# Tuning a nanobody against a DUF1937 family protein

The starting design is a 116-residue nanobody set against a helix, a strand and nearby loops of a DUF1937 family protein from Paracoccaceae. The structures and outcomes described here are a model's predictions, and none has been measured.

Target sequence: PERVAKHAAGLVYVSAPYLEKVQIRGAWRFERSVGCSTEASRERLRLAACGVTTVCPAVDMAEMAHARAALHREDEAPDPLDAAYWRAWSNPLLSAARLIAVPAIPGWDSCALVWRDLRFALTYNLPVHVYGGLE

Starting nanobody: EVQLVESGGGLVQAGGSLRLFCAASGFSLSNYIMAWLRQAPGKRREWVALINGDGKTDYADSVKDRFTISRDNAKNTVSLQMNSLKPEDTAIYFCARIGSSSGVLWGQGTQVTVSS

Structure prediction before any mutation:
Amino acid sequence: PERVAKHAAGLVYVSAPYLEKVQIRGAWRFERSVGCSTEASRERLRLAACGVTTVCPAVDMAEMAHARAALHREDEAPDPLDAAYWRAWSNPLLSAARLIAVPAIPGWDSCALVWRDLRFALTYNLPVHVYGGLE
Amino acid sequence: EVQLVESGGGLVQAGGSLRLFCAASGFSLSNYIMAWLRQAPGKRREWVALINGDGKTDYADSVKDRFTISRDNAKNTVSLQMNSLKPEDTAIYFCARIGSSSGVLWGQGTQVTVSS
């Protein structure tokens, strides 16, 4: 977190795993979604303690999926596993970011949306901090 | 000085193979995400392959199953094995390092030309 704070010059986008971790055989699991949101929120809290403002689509997706389940609005809300929808939904957040942080959450390197965020950073020369990296 | 130097480019006939190398100096590549990108004349630069510090890889759909990115930590190199080459693969190929707060480090590029 301190390395991100040292180099942050604005909004930090936290790229954390979700879609692949919250399902068993294609079925979304509430308890896994809570776990993913919790892991990502802990990292966001560490960044906040260093004065860093973050957005994290994994947390937002989890909260919306939990609301969908609690309100029984499955027919009127996006499927929590719809990768194309969430990719489009998160684009404005990614475009506003000044740095992308990839926390060392297990499974990050098996998550298609995390790799999408890295490809975006590479294409547009956006600073990336992958936890465990040097410099 | 921190830099990346590509080599191994050249002229090859369609259907042929070529192996590109990227030598890193001034840092250890094992702790970074490394990438190959390419830029064809008149086109935007596009990513080709990525490899992270744990050896996991990702490929553009256009090269999947034909190209293989790999890393040799002992030699501090990343390579790109390119098989079944097509004229559409003609481009300048660049090696890149990401995962640093100082931004993306680029090599100078190496030309690959695939003749029909």

Residues are numbered sequentially along each chain, without an antibody numbering scheme. The binder's I33, L37, W47, L50 and V104 cover the target helix bearing W115, L118, R119 and L122. In CDR2, K56 and D58 form salt bridges with the target's D109 and R119. CDR1 rests on the target's L134, and CDR3 makes a backbone hydrogen bond to its V128.

Every mutation is in the binder. Each variant is compared with the parent, the best design so far, and its mutations carry forward only if it becomes the new parent.

## 1. L50F/G99R/S101T

L50 packs on the target's W115 and R119, G99 grazes its V128 and V130, and S101 hydrogen-bonds to its H7. What is the expected effect of L50F/G99R/S101T?

Binding is expected to diminish. The model cannot place this variant confidently, so contacts offer no explanation.

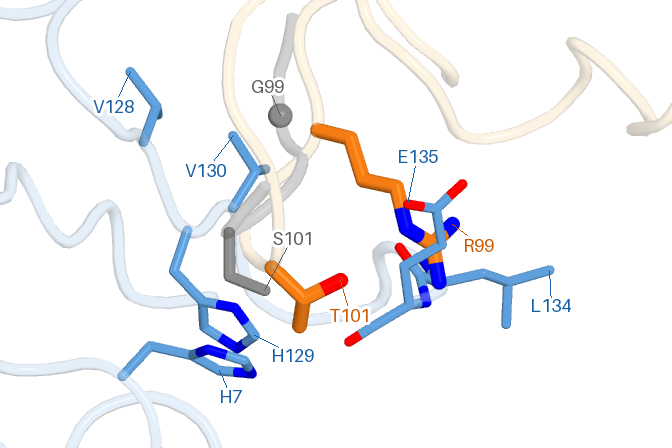
S101T and G99R, laid onto the parent's pose near the target's H7, V128 and V130, with old side chains gray, new ones orange and target residues blue. Only one of the repeated predictions is pictured each time, with dashes for its possible hydrogen bonds; a bond that most other predictions lack is treated as absent in the text.

## 2. N31G/I33M/S102D

N31 rests on the target's L134 and I33 on its W108 and L118, while S102 has no steady partner. How would N31G/I33M/S102D change engagement?

Predicted engagement strengthens greatly, and this variant becomes the parent. G31 makes little contact, M33 lies against the target's D109, W115 and L118, and D102 forms a salt bridge with its R3. CDR3 now pairs its backbone with the target's V130. Flexible methionine and the added charge pair may both help, though neither is tested alone.

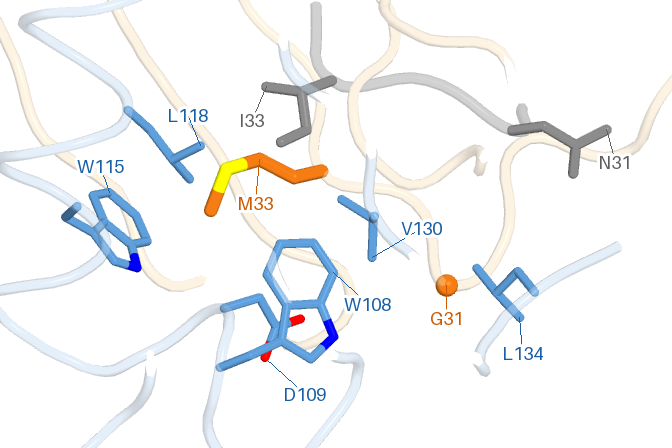
I33M and N31G beside the target's D109, W115, L118 and L134.

## 3. Y32F/G103K

Y32 packs on the target's L134, and the backbone of G103 hydrogen-bonds to its H129. With Y32F/G103K, would binding remain the same?

No, it is predicted to fall sharply. Neither new residue holds a steady contact, and S100 and S101 lose their backbone bonds to the target's V130. The mutations may unsettle the pairing of CDR3 with that strand.

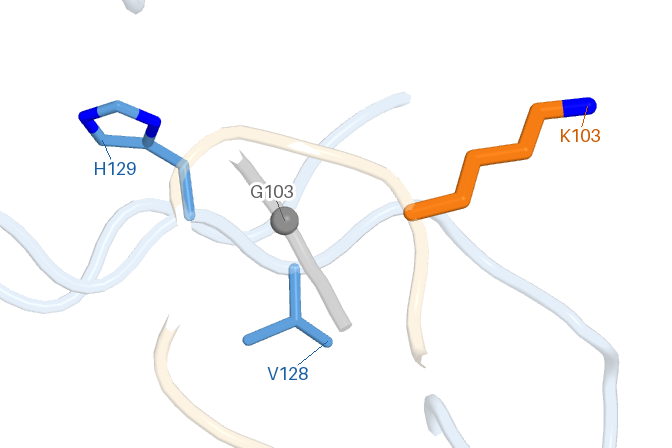
G103K beside the target's V128 and H129.

## 4. S30Y/S100P/S101I

S30 brushes the target's L134. S100 and S101 bond to the backbone of its V130 and to E135, and S101 also reaches its R3 and H129. What should S30Y/S100P/S101I do to binding?

A large loss is expected. Y30 finds no partner, while P100 and I101 only skim the target. Proline lacks a backbone NH and neither replacement has a hydroxyl, which probably undoes the hydrogen-bond network.

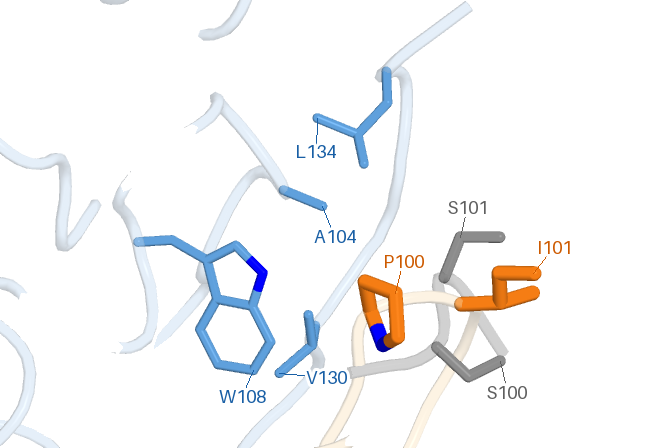
S101I and S100P near the target's W108, V130 and L134, with the parent laid onto the new pose.

## 5. Y32R/N52T/G103D

Y32 contacts the target's L134, and G103 its H129. N52 hydrogen-bonds to the backbone of the target's D109 and packs on W115. How would engagement respond to Y32R/N52T/G103D?

It weakens greatly in the prediction, with no reliable pose. Threonine may be too short to replace asparagine's bond, but the cause is unresolved.

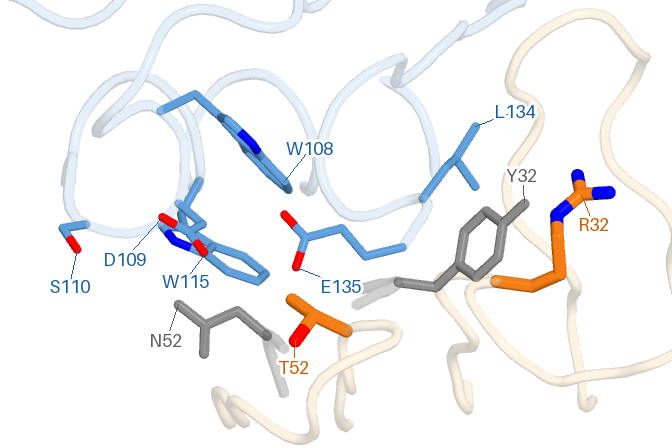
N52T and Y32R near the target's D109, W115 and L134.

## 6. T57L/G99I

T57 grazes the target's W115, and G99 lies lightly against its W108, V130, L134 and E135. Would T57L/G99I leave binding as it is?

No, predicted binding drops steeply, and the variant's placement is uncertain. Glycine may matter for its small size or backbone freedom despite touching so little.

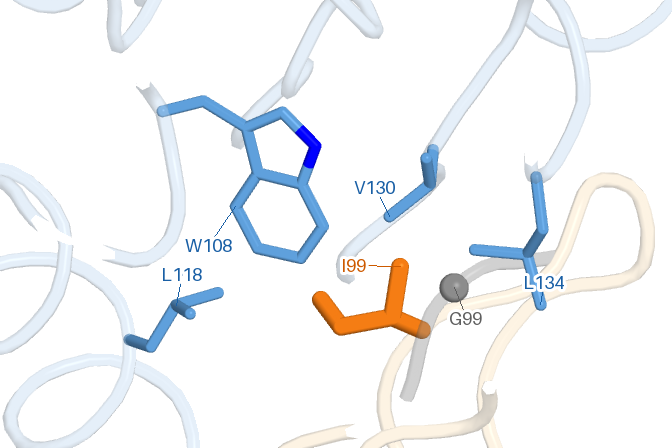
G99I among the target's W108, L118, V130 and L134.

## 7. Y32L/N52M/D102W

Y32 meets the target's L134, N52 its D109 and W115, and D102 its R3. What effect is expected from Y32L/N52M/D102W?

Binding is expected to diminish greatly. No trustworthy pose emerges, although giving up the hydrogen bond of N52 and the charge of D102 is a plausible cost.

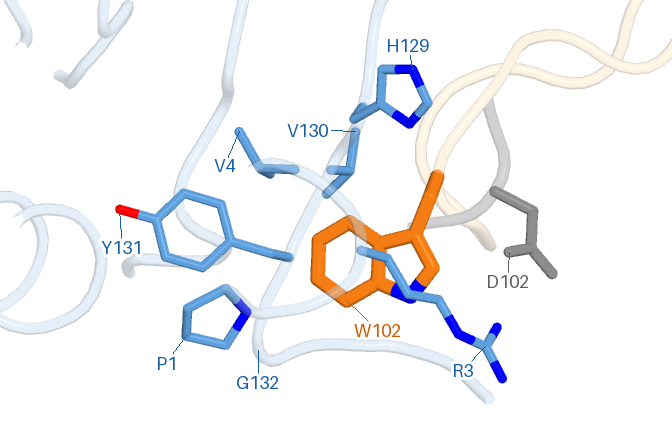
D102W, laid onto the parent's pose near the target's R3, H129 and Y131.

## 8. L50S/D58F/G103M

L50 and D58 both touch the target's W115 and R119, with D58 forming the salt bridge, and G103 bonds to its H129. How would L50S/D58F/G103M alter engagement?

Modelled engagement is much weaker. S50 and F58 keep the target's W115 but lose R119, and M103 has no lasting contact. Leaving that arginine without its acidic partner probably contributes.

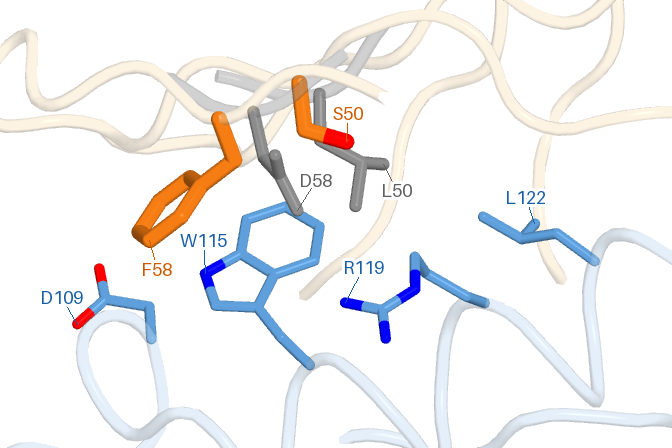
D58F and L50S facing the target's W115 and R119.

## 9. L50F/S100K/G103N

L50 covers the target's W115 and R119, S100 bonds to its V130 and E135, and G103 to its H129. Would binding hold steady under L50F/S100K/G103N?

Yes, it is predicted to stay about the same, so the parent is kept. F50 extends its packing to the target's L118 and L122, while K100 and N103 give up their predecessors' hydrogen bonds. Wider coverage of the helix may offset the looser CDR3.

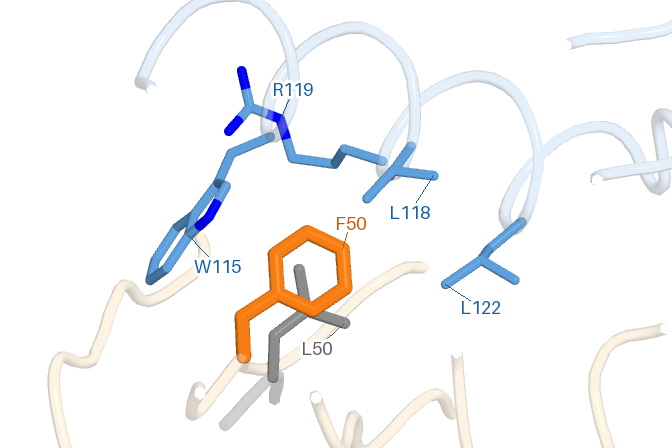
L50F against the target's W115, L118, R119 and L122.

## 10. I98W/G99S/S101N

I98 packs on the target's L122, G99 sits near its W108 and V130, and S101 bonds to its R3, H129, V130 and E135. What would I98W/G99S/S101N be expected to do?

The forecast is much poorer binding, without a dependable pose. All three residues grow, so crowding is a possible cause.

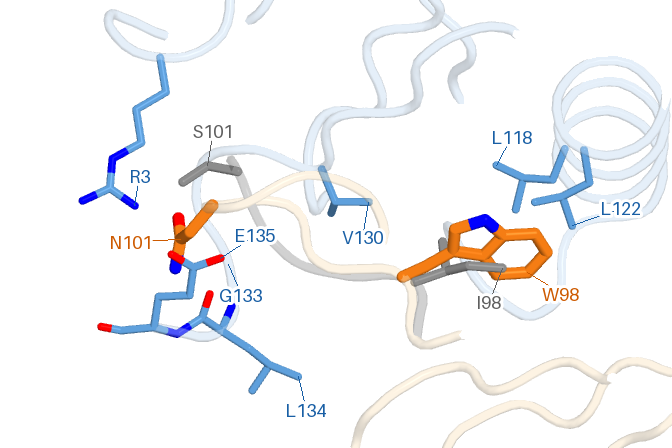
S101N and I98W, laid onto the parent's pose near the target's R3, L122, V130 and E135.

## 11. I98L/G99P/S100I

I98 leans on the target's L122, G99 skims its V130, and S100 bonds to its V130 and E135. What happens to engagement with I98L/G99P/S100I?

It is predicted to weaken severely. P99 packs on the target's V130, but L98 and I100 make only glancing contact. The backbone bonds to V130 and the salt bridge from the binder's D102 disappear, suggesting a distorted loop.

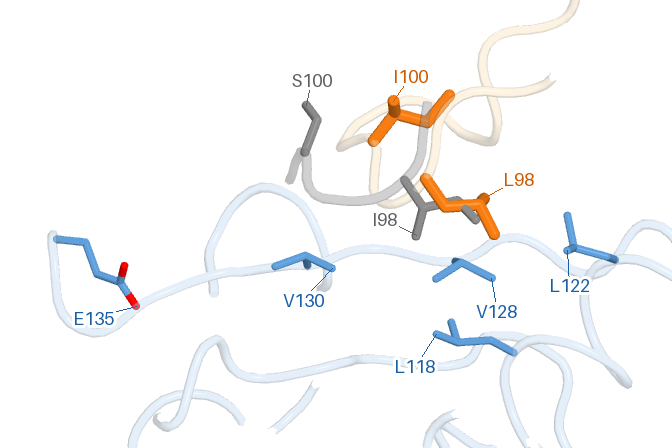
S100I and I98L near the target's L122, V128 and V130.

## 12. K56L/D58E

K56 packs on the target's S110 and W115 and bonds to the S110 backbone. D58 touches the target's W115 and pairs with its R119. Would binding be unchanged by K56L/D58E?

No, it is predicted to increase, and this variant becomes the parent. L56 loses the hydrogen bond but keeps the packing, while E58 retains the salt bridge and now also packs on the target's R119. Leucine probably suits the tryptophan surface, and glutamate offers longer reach, but their shares cannot be separated.

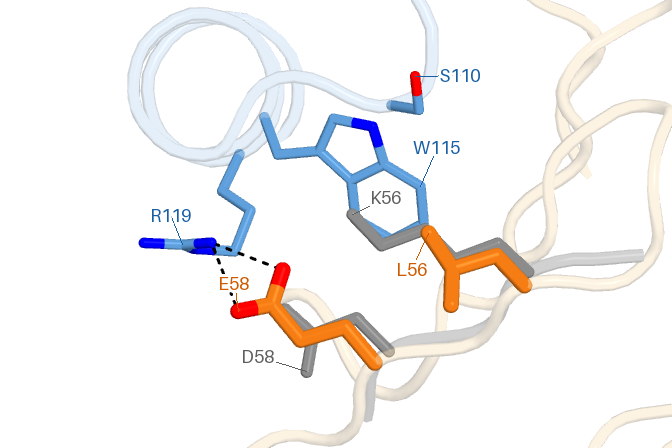
D58E and K56L beside the target's S110, W115 and R119.

## 13. S30D/Y32F/G99A

S30 brushes the target's L134, Y32 packs on it, and G99 lies near its W108 and V130. What is the likely effect of S30D/Y32F/G99A?

Binding is expected to decline sharply. D30 and F32 keep similar contacts and A99 packs on the target's W108, so the contacts do not explain the loss. Every variant that replaces G99 fares worse, hinting that even a methyl group is unwelcome.

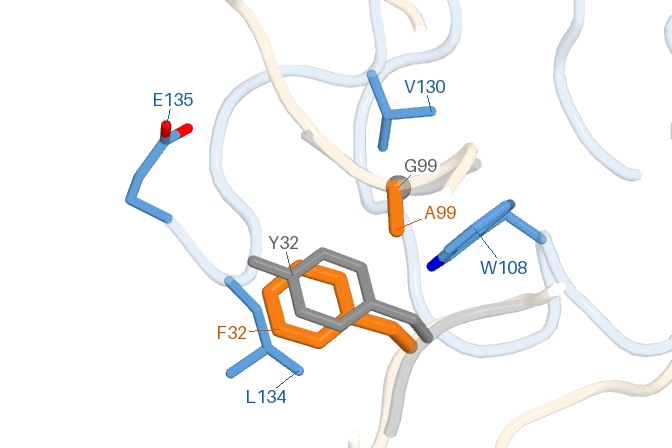
G99A and Y32F near the target's W108, V130 and L134.

## 14. N52S/L56I/E58R

N52 bonds to the target's D109, L56 covers its S110 and W115, and E58 pairs with its R119. How would N52S/L56I/E58R affect engagement?

Predicted engagement is far weaker, and the model settles on no convincing pose. R58 would put a positive charge beside the target's R119, a likely source of repulsion.

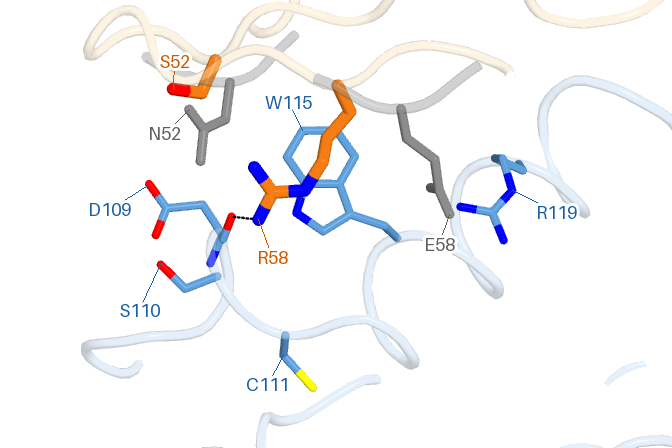
E58R and N52S near the target's D109, W115 and R119.

## 15. S101I/V104I

S101 hydrogen-bonds to the target's R3, H129 and V130, and V104 packs on its L122 and V128. Would S101I/V104I leave binding the same?

No, the model predicts a decrease. I101 keeps the backbone bonds and packs on the target's R3 and Y131, but cannot hydrogen-bond through its side chain. I104 loses the target's L122, and the binder's Y32, R45 and I98 also lose contacts, suggesting a shifted fit.

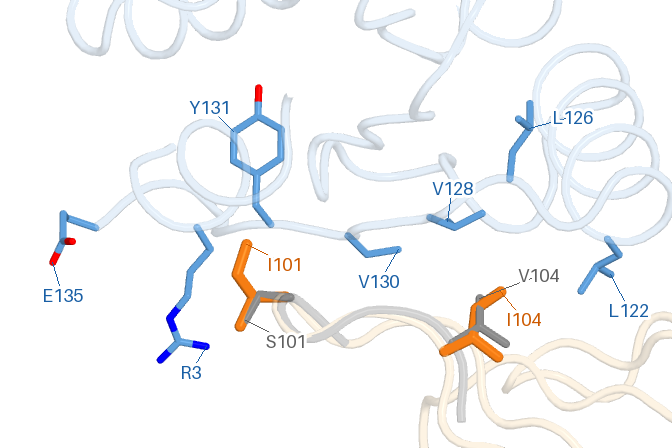
S101I and V104I near the target's R3, L122, V128 and Y131.

## 16. S100T/G103K

S100 bonds to the target's V130 and E135, while G103 now only grazes its V128 and H129. What is expected of S100T/G103K?

Binding is expected to suffer greatly. T100 packs on the target's V130 without the old hydrogen bonds, K103 adds little, and the binder's S101 loses its bonds to the target's R3 and H129. The added bulk may disturb the loop's seating.

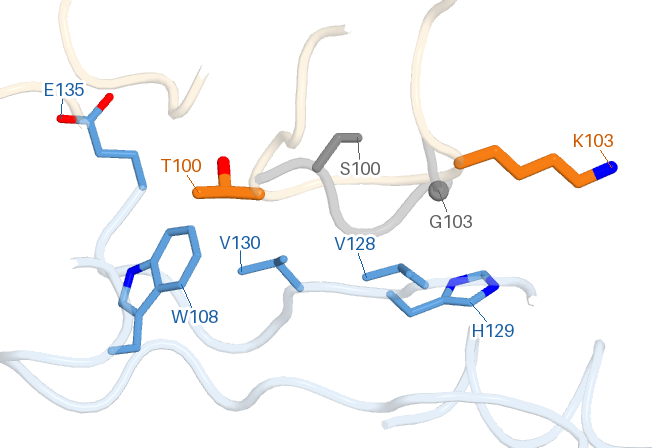
S100T and G103K along the target's V128, H129 and V130.

## 17. I98V/V104T

I98 packs on the target's L118 and L122, and V104 on its L122 and V128. How would I98V/V104T shift engagement?

It weakens in the model. V98 keeps both partners, but T104 is only loosely in touch with its own. Threonine resembles valine in shape, so its hydroxyl may be a poor match for this hydrophobic patch.

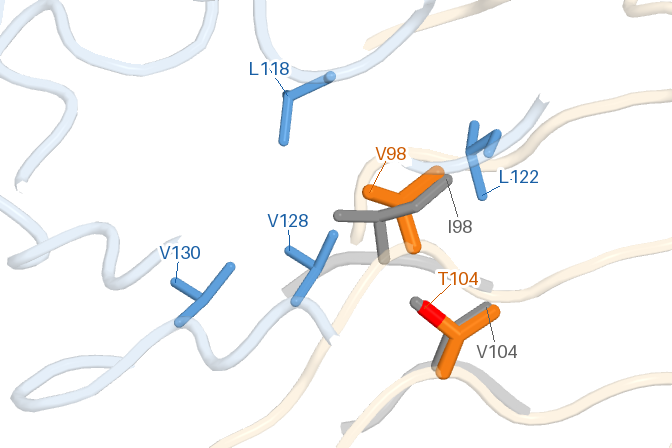
I98V and V104T against the target's L118, L122 and V128.

## 18. G99P/S100A/G103D

G99 and G103 lightly touch the target's strand, where S100 bonds to its V130, as well as to its E135. With G99P/S100A/G103D, would binding stay put?

No, a large decrease is predicted. P99 makes scant contact and D103 gains a salt bridge with the target's R3. However, A100 bonds to the backbone of the target's Y131 instead of V130, and the binder's S101 loses its bonds to the target's R3 and H129. The loop appears to slip out of register.

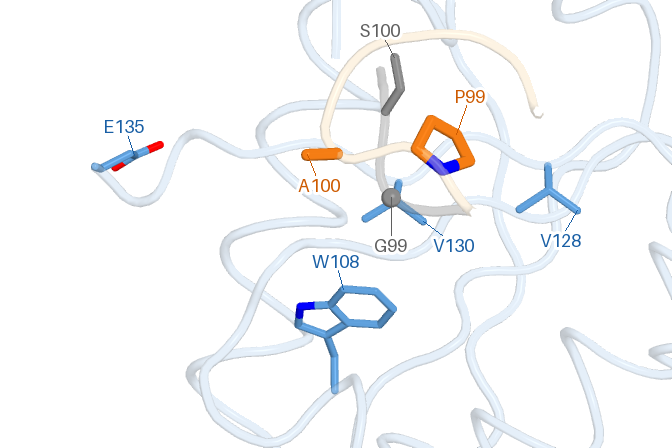
S100A and G99P near the target's W108, V128 and V130.

## What this target wants

The best design carries N31G/I33M/K56L/D58E/S102D. It has a confidently modelled interface and is predicted to bind far better than the start.

Final nanobody: EVQLVESGGGLVQAGGSLRLFCAASGFSLSGYMMAWLRQAPGKRREWVALINGDGLTEYADSVKDRFTISRDNAKNTVSLQMNSLKPEDTAIYFCARIGSSDGVLWGQGTQVTVSS

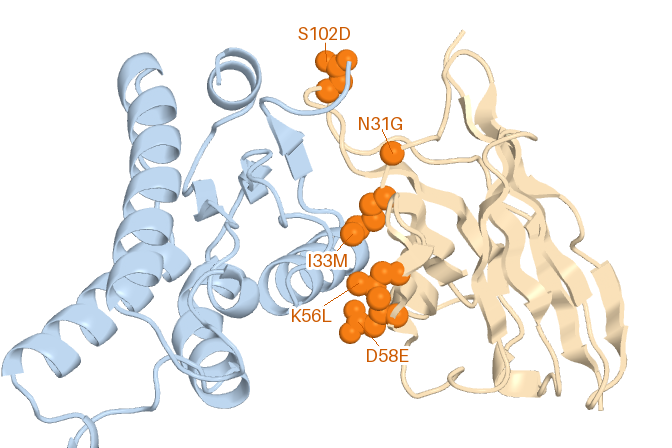
The whole final complex, with the target pale blue, the binder pale orange and side chains that differ from the start as orange spheres.

The predictions favor hydrophobic cover over the target's W115, L118 and L122, supplied by the binder's M33, L37, L50, L56, I98, V104 and W106. Phenylalanine may also be tolerated at position 50. They favor acids at binder positions 58 and 102, facing the target's R119 and R3, along with N52 bonded to the target's D109 backbone and Y32 resting on its L134.

In CDR3, they favor glycine at 99 and serines at 100 and 101, which pair with the target's V130 backbone and reach its E135 and R3. Glycine is also the safest choice at 103, although one variant with asparagine there and lysine at 100 breaks even.

The predictions count against any side chain at 99, losing or reversing the charge at 58, a polar residue at 104, and changes that pull CDR3 off the target's strand. Because the mutations come in groups, each single-position preference remains an inference.